# Shaping a minibinder for a Spirosoma antitoxin

A tyrosine, the first of an adjacent pair on a helix, offers a broad aromatic ring at this site on an antitoxin from *Spirosoma*. The sequence shown may be just one domain of the protein.

Target: MSIMENLTMNEFRRQVGEYINQTYYAEKAFVLTKGEKKVAALVPMAMLNRMTELEAFYAQTLADKTPINSSDSEATETNQEAAS

Starting 94-residue minibinder: NYLKFEESYDEKIKDIEIGNLSVTFEIFRLKGKDKNGKPAYFPVQIPIVRRKGEEDEPLPVLFHVSPPASNEEELEEEYRKNSRKIIRIIKLLQ

Structure prediction before any mutation:
């Protein structure tokens, strides 16, 4: 089962406060869609922090194959900022 | 322990061009009260990223819920911080 639920942008706009409550307090994650296209993902901070930790660990493992730990490539900064 | 939201605003910032990418932020400013009845403001910014020439093919980008701000000045500061963070991430998609 996916840990992220699909949520249309129209439904999100109708009840922004409700979905922010679910993400912030209930730690739910959502993939936001327009029609059939995925446009963004709304995630709790705890999930982002965990993803940043795992990606840093995984990036170290991949460094033997690609230099993704170099400062100018392949490191996923989307998740690393949650570590601060 | 859900927050009760009393007011929200929808506001779009005009498109930002970053190399071959176009970014539109859909912004919601939420005003409510936390579980203790104190004012809470949530900065919600949704980046919608597209490659030029492929405007029907959005690139999904992660965004997160920041902790609530206590006032509108802190809310605007969080918007600015989040905008810079998101723009930096989008530059890496090039």
């Amino acid at each position: 089962m996916s840990i992220m639920e699909n949520l249309t942008m129209n439904e999100f706009r109708r009840q922004v406060g409700e979905y922010i409550n679910q993400t912030y307090y209930a730690e739910k994650a959502f993939v936001l869609t327009k029609g059939e296209k995925k446009v963004a993902a709304l995630v709790p901070m705890a999930m982002l922090n965990r993803m940043t930790e795992l990606e840093a660990f995984y990036a170290q493992t991949l460094a033997d194959k690609t230099p993704i730990n170099s400062s100018d490539s392949e490191a996923t900064e989307t998740n690393q900022e949650a570590a601060s | 322990n859900y927050l009760k939201f009393e007011e929200s605003y929808d506001e779009k910032i005009k498109d930002i061009e970053i190399g071959n990418l176009s970014v539109t932020f859909e912004i919601f400013r939420l005003k409510g009260k936390d579980k203790n009845g104190k004012p809470a403001y949530f900065p919600v910014q949704i980046p919608i990223v597209r490659r030029k020439g492929e405007e029907d093919e959005p690139l999904p980008v992660l965004f997160h819920v920041s902790p609530p701000a206590s006032n509108e000045e802190e809310l605007e500061e969080e918007y600015r911080k989040n905008s810079r963070k998101i723009i930096r991430i989008i530059k890496l998609l090039q």

Every structure and outcome here is calculated, with nothing measured. Each variant is built on and compared with the incumbent, the best design so far. Replacements are always in the binder.

## 1. Positions 46 and 60

Q: The starting design has no reliable pose. What comes of glutamine in place of strand residue Ile46, with tyrosine in place of loop residue Pro60?

A: The pair is predicted to be damaging. The pose stays uncertain, so contacts offer no explanation.

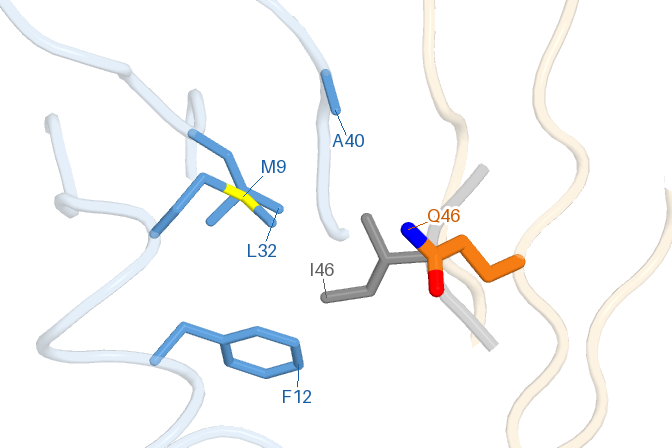
Glutamine in place of Ile46 near target Met9, Phe12 and Leu32, with the old side chain gray, the new orange and the target's residues blue. Here and below, any dashes link polar atoms that lie close in one sampled model; the text follows the consensus of the predictions, so the two can differ.

## 2. Positions 42 and 63

Q: What about valine in place of Phe42, on a strand, and arginine in place of Phe63, in a loop?

A: This is also predicted to be damaging. Two aromatic rings are gone, but the pose remains too unsettled to assign a cause.

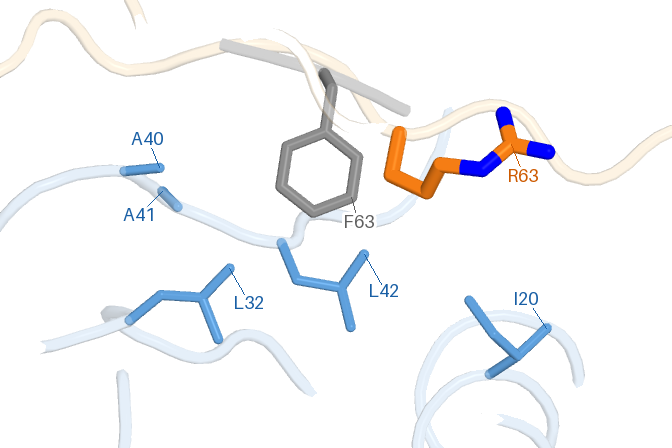
Arginine in place of Phe63, near target Leu32, Ala40 and Leu42.

## 3. Positions 28, 65 and 68

Q: Suppose we put isoleucine in place of strand residue Phe28 and, in a loop, serine in place of Val65 and valine in place of Pro68?

A: The combination is predicted to be damaging, again without a trustworthy pose to interpret.

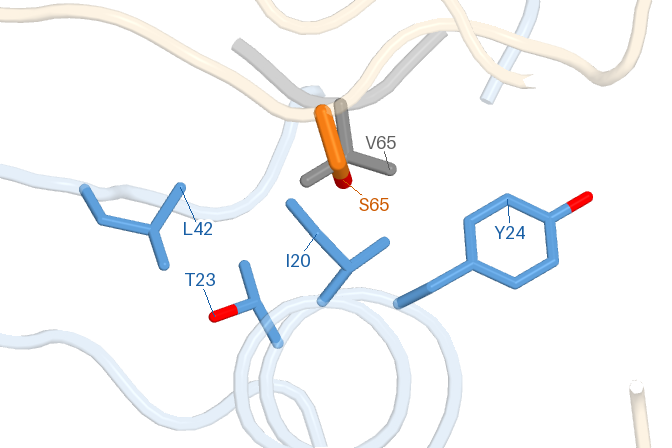
Serine in place of Val65, near target Ile20, Thr23 and Tyr24.

## 4. Positions 1 and 62

Q: How does the design take histidine in place of Asn1 and proline in place of Leu62, both in loops?

A: Together they are predicted to be advantageous, and this variant becomes the incumbent. A pose emerges: His1 grazes target Tyr25, while Pro62 rests against target Val43, Leu48 and Met51. Proline may stiffen the loop in a useful shape, though neither replacement is tested alone.

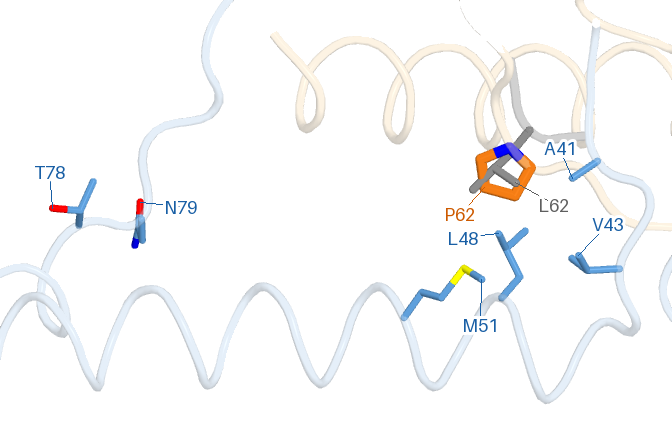
Proline in place of Leu62, near target Val43, Leu48 and Met51.

## 5. Position 63

Q: Binder Phe63 lies against target Leu32, Ala40, Ala41 and Leu42, with backbone hydrogen bonds to target Ala41 and Val43. What does leucine in place of Phe63 do?

A: It is predicted to be severely damaging, and the pose dissolves into uncertainty. Leucine is hydrophobic too, so the ring's size and flatness probably matter, filling the space and steadying the backbone pairing.

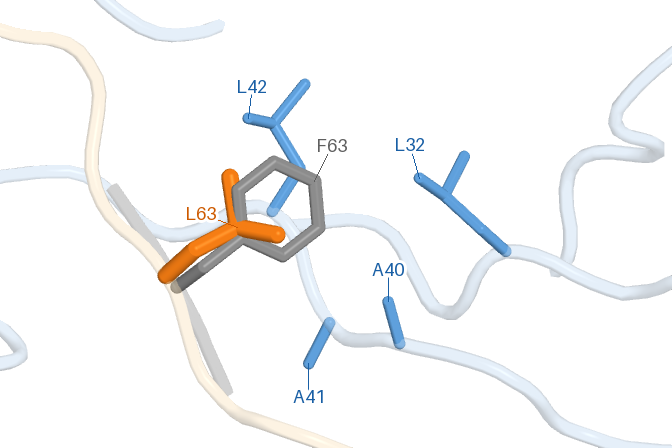
Leucine in place of Phe63, near target Leu32, Ala40, Ala41 and Leu42.

## 6. Position 59

Q: Binder Leu59, in a loop, only brushes target Val39. What follows from methionine in place of Leu59?

A: It is predicted to be tolerated, leaving the incumbent unchanged. Methionine touches just as lightly, suggesting that little rests on this side chain. Elsewhere, binder Val65 meets target Tyr24.

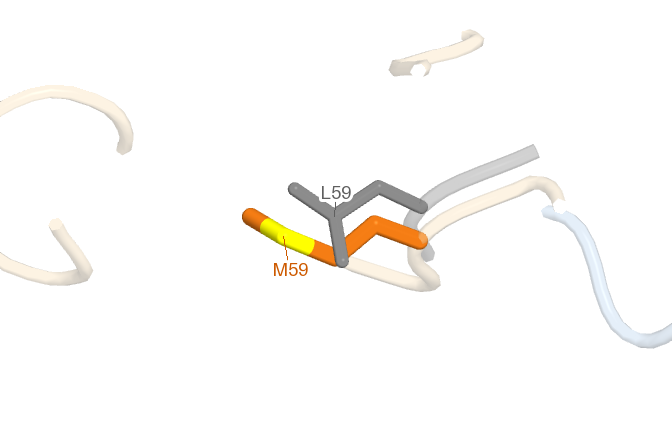
Methionine in place of Leu59, with no target residue close enough to draw.

## 7. Positions 57 and 61

Q: In the same loop, Glu57 skims target Lys37, and Val61 hydrogen-bonds to target Ala41, backbone to backbone. What of aspartate in place of Glu57 and alanine in place of Val61?

A: Both together are predicted to be tolerated, and are not kept. Asp57 forms a salt bridge with target Lys37, and binder Val65 again reaches target Tyr24, without net benefit. Ala61 retains the hydrogen bond, which uses no side-chain atoms.

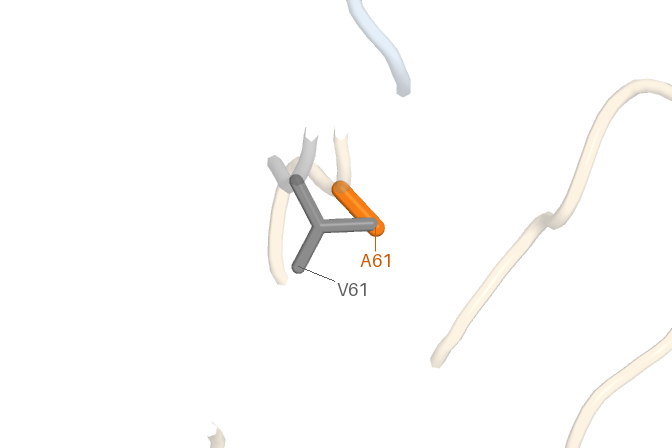
Alanine in place of Val61, with no target residue within drawing range.

## 8. Position 64

Q: Loop residue His64 sits against target Met45 and Leu48. What happens with tryptophan in place of His64?

A: The replacement is predicted to be strongly advantageous and joins the incumbent. Tryptophan has the same partners, but its larger, less polar ring probably covers them better. Binder Pro62 and Ile89 give up packing on target Leu48. Binder Val65 gains target Tyr24, though that contact brought no improvement earlier.

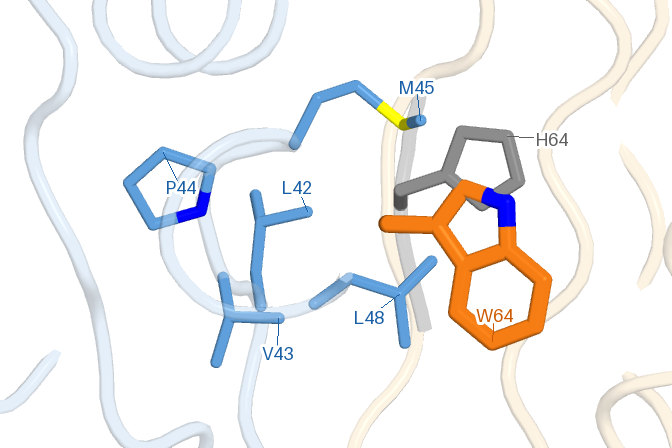
Tryptophan in place of His64, near target Val43, Met45 and Leu48.

## 9. Positions 3, 56 and 89

Q: Loop residues Leu3 and Asp56 make backbone hydrogen bonds to target Asn21 and Lys37 respectively; Leu3 also leans on target Tyr25, and helical Ile89 grazes target Leu48. What about methionine in place of Leu3, glycine in place of Asp56 and histidine in place of Ile89?

A: The set is predicted to be tolerated, so the incumbent stays. Met3 preserves both interactions, Gly56 loses steady contact, and His89 hydrogen-bonds to target Glu55. These changes may cancel, or each may matter little.

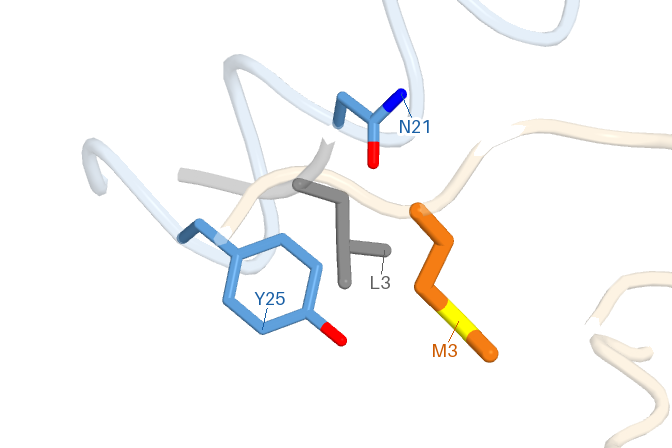
Methionine in place of Leu3, near target Asn21 and Tyr25.

## 10. Positions 46, 61 and 79

Q: Ile46 contacts target Met9, Phe12 and Leu32, Val61 pairs with target Ala41, and helical Tyr79 has no steady partner. What results from valine in place of Ile46, isoleucine in place of Val61 and alanine in place of Tyr79?

A: This variant is predicted to be advantageous, and all three carry forward. Val46 keeps only target Met9 and Phe12, Ile61 keeps the backbone bond, and Ala79 stays clear. Binder Tyr2 gains target Ala26, and binder Pro60 gains target Val39. The binder may seat better, but no single replacement can take the credit.

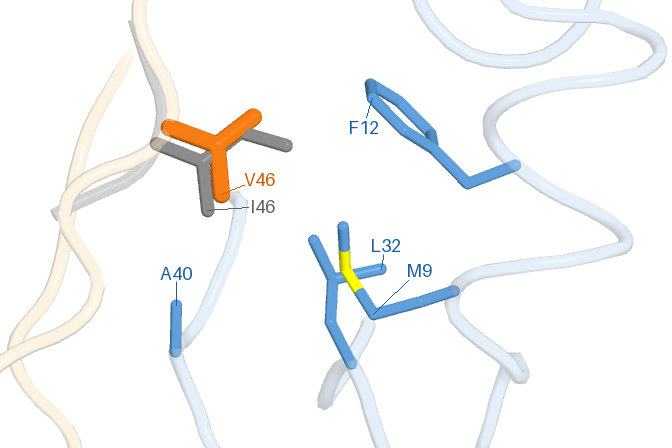
Valine in place of Ile46, near target Met9, Phe12 and Leu32.

## 11. Positions 28, 30 and 65

Q: On a strand, Phe28 covers target Phe12 and Val16, and Leu30 covers target Val16, Gly17 and Ile20. Val65 meets target Ile20, Thr23 and Tyr24. What of isoleucine in place of Phe28, methionine in place of Leu30 and alanine in place of Val65?

A: The trio is predicted to be heavily damaging. Ile28 hardly reaches its partners, Met30 retains only target Val16, and Ala65 keeps its neighbours. Despite new contacts from binder Val44 and Pro60, binder Phe42 leaves target Tyr24 and binder Tyr2 loses some packing. Thinner coverage of the target helix is a plausible cause.

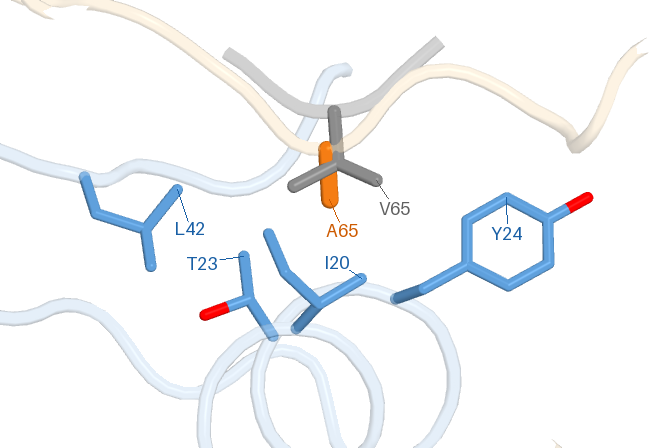
Alanine in place of Val65, near target Ile20, Thr23 and Tyr24.

## 12. Position 2

Q: Loop residue Tyr2 spreads across target Asn21, Gln22, Tyr25 and Ala26. How does arginine in place of Tyr2 fare?

A: It is predicted to be tolerated, and tyrosine stays. Arginine merely brushes target Glu18 and Asn21, so the ring's packing appears dispensable.

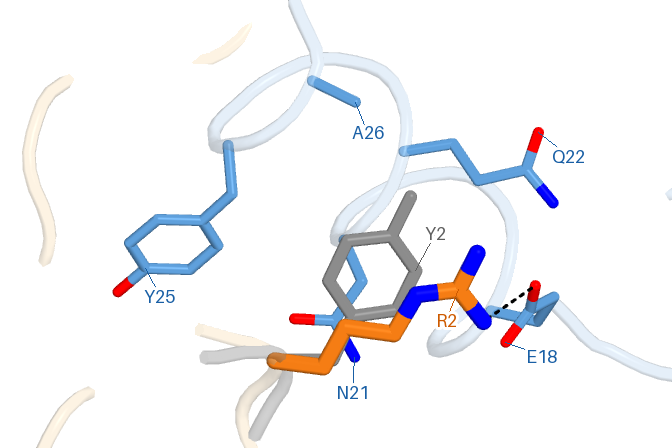
Arginine in place of Tyr2, near target Glu18, Asn21 and Tyr25.

## 13. Positions 3, 26 and 65

Q: Strand residue Glu26 forms a salt bridge with target Arg13, while Leu3 and Val65 touch target Tyr25 and Tyr24 respectively. What comes of tyrosine in place of Leu3, glutamine in place of Glu26 and tyrosine in place of Val65?

A: A sharply damaging effect is predicted. Gln26 manages only a hydrogen bond to target Arg13. Both new tyrosines contact target Tyr24, which binder Phe42 loses; binder His1 gains a backbone bond and binder Tyr2 sheds contacts. Lost charge pairing, crowding, or both could be responsible.

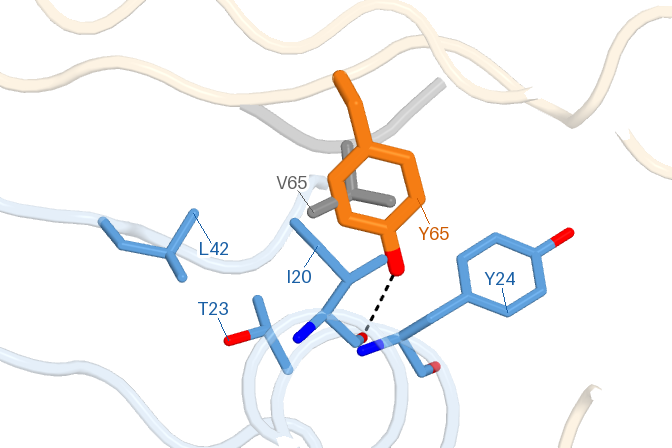
Tyrosine in place of Val65, near target Ile20, Thr23 and Tyr24.

## 14. Position 94

Q: The binder's terminal Gln94 has no lasting target contact. What does asparagine in place of Gln94 change?

A: Very little: it is predicted to be tolerated and is not adopted. Asparagine stays off the target too.

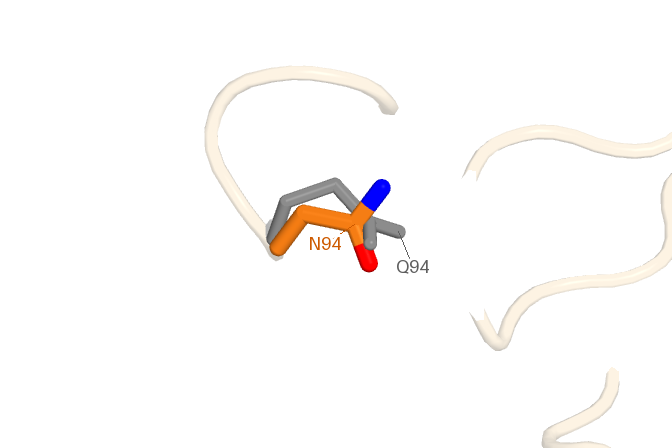
Asparagine in place of Gln94, with no target residue near enough to show.

## 15. Positions 1 and 65

Q: His1 now has no steady partner, and Val65 lies on target Ile20, Thr23 and Tyr24. What about asparagine in place of His1 and proline in place of Val65?

A: The pair is predicted to be tolerated, and the incumbent holds. Asn1 settles on target Tyr25, and Pro65 keeps valine's partners, probably because it is similarly compact and nonpolar. Small gains and losses elsewhere appear to balance.

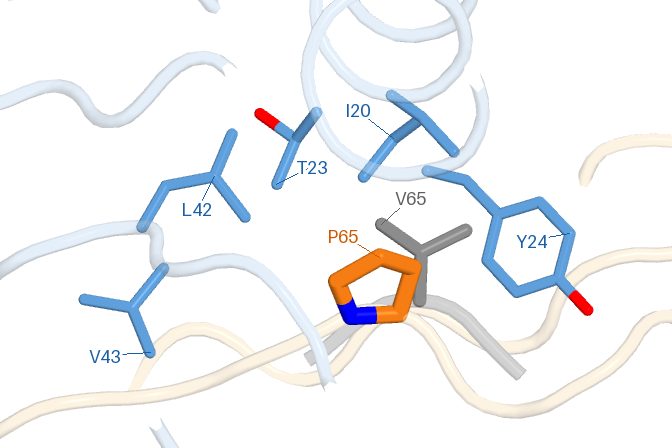
Proline in place of Val65, near target Ile20, Thr23 and Tyr24.

## 16. Positions 42 and 62

Q: Phe42 rests on target Ile20 and Tyr24, and Pro62 on target Val43. What follows from tyrosine in place of Phe42 and phenylalanine in place of Pro62?

A: This variant is predicted to be damaging. Tyr42 trades packing on target Tyr24 for a hydrogen bond to target Tyr25, Phe62 adds target Ala41, and binder Tyr2 loses contacts. The shifted ring or a looser loop may be the cost.

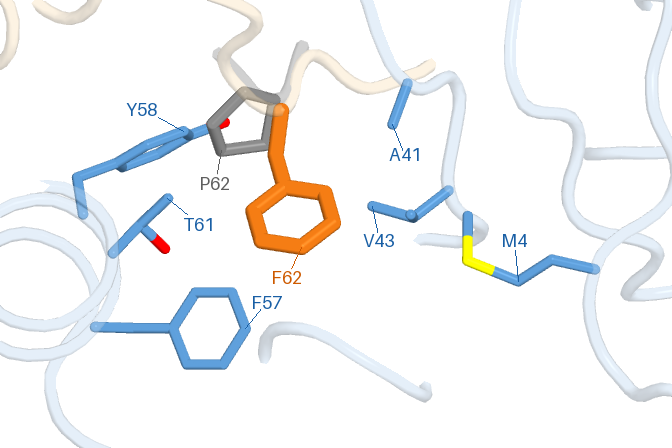
Phenylalanine in place of Pro62 near target Ala41 and Val43, with the old binder overlaid on the new pose.

## What this target wants

The best design is variant 10, carrying His1, Val46, Ile61, Pro62, Trp64 and Ala79. It is predicted to bind far better than the start, with a confidently modelled interface.

Final sequence: HYLKFEESYDEKIKDIEIGNLSVTFEIFRLKGKDKNGKPAYFPVQVPIVRRKGEEDEPLPIPFWVSPPASNEEELEEEARKNSRKIIRIIKLLQ

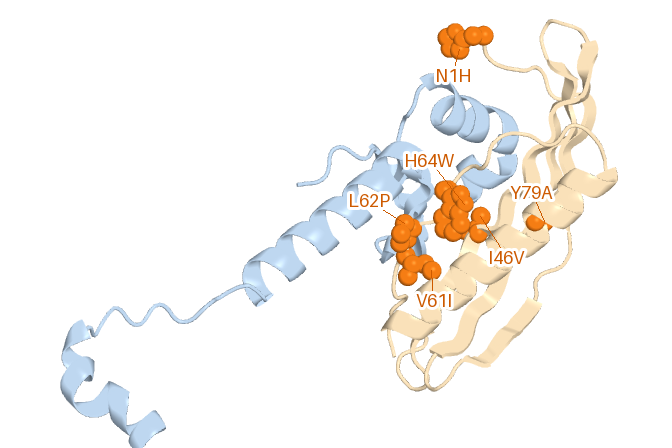
The final complex, target pale blue and binder pale orange, with side chains that differ from the start as orange spheres.

The predictions favor a binder loop that pairs its backbone with the target strand at Ala41 and Val43. The clearest side-chain preferences are aromatic: phenylalanine at binder position 63, and tryptophan at 64 over target Met45 and Leu48.

Evidence from combined replacements also favors binder Pro62, a compact nonpolar residue at 65, hydrophobic Phe28, Leu30, Phe42 and Val46 along the target helix, and acidic Glu26 opposite target Arg13. Binder positions 2, 59 and 94 look more permissive.

Above all, the predictions argue against giving up the ring of binder Phe63. More tentatively, avoid thinning the hydrophobic cover on the helix, neutralizing binder Glu26, or pulling binder Phe42 away from target Tyr24.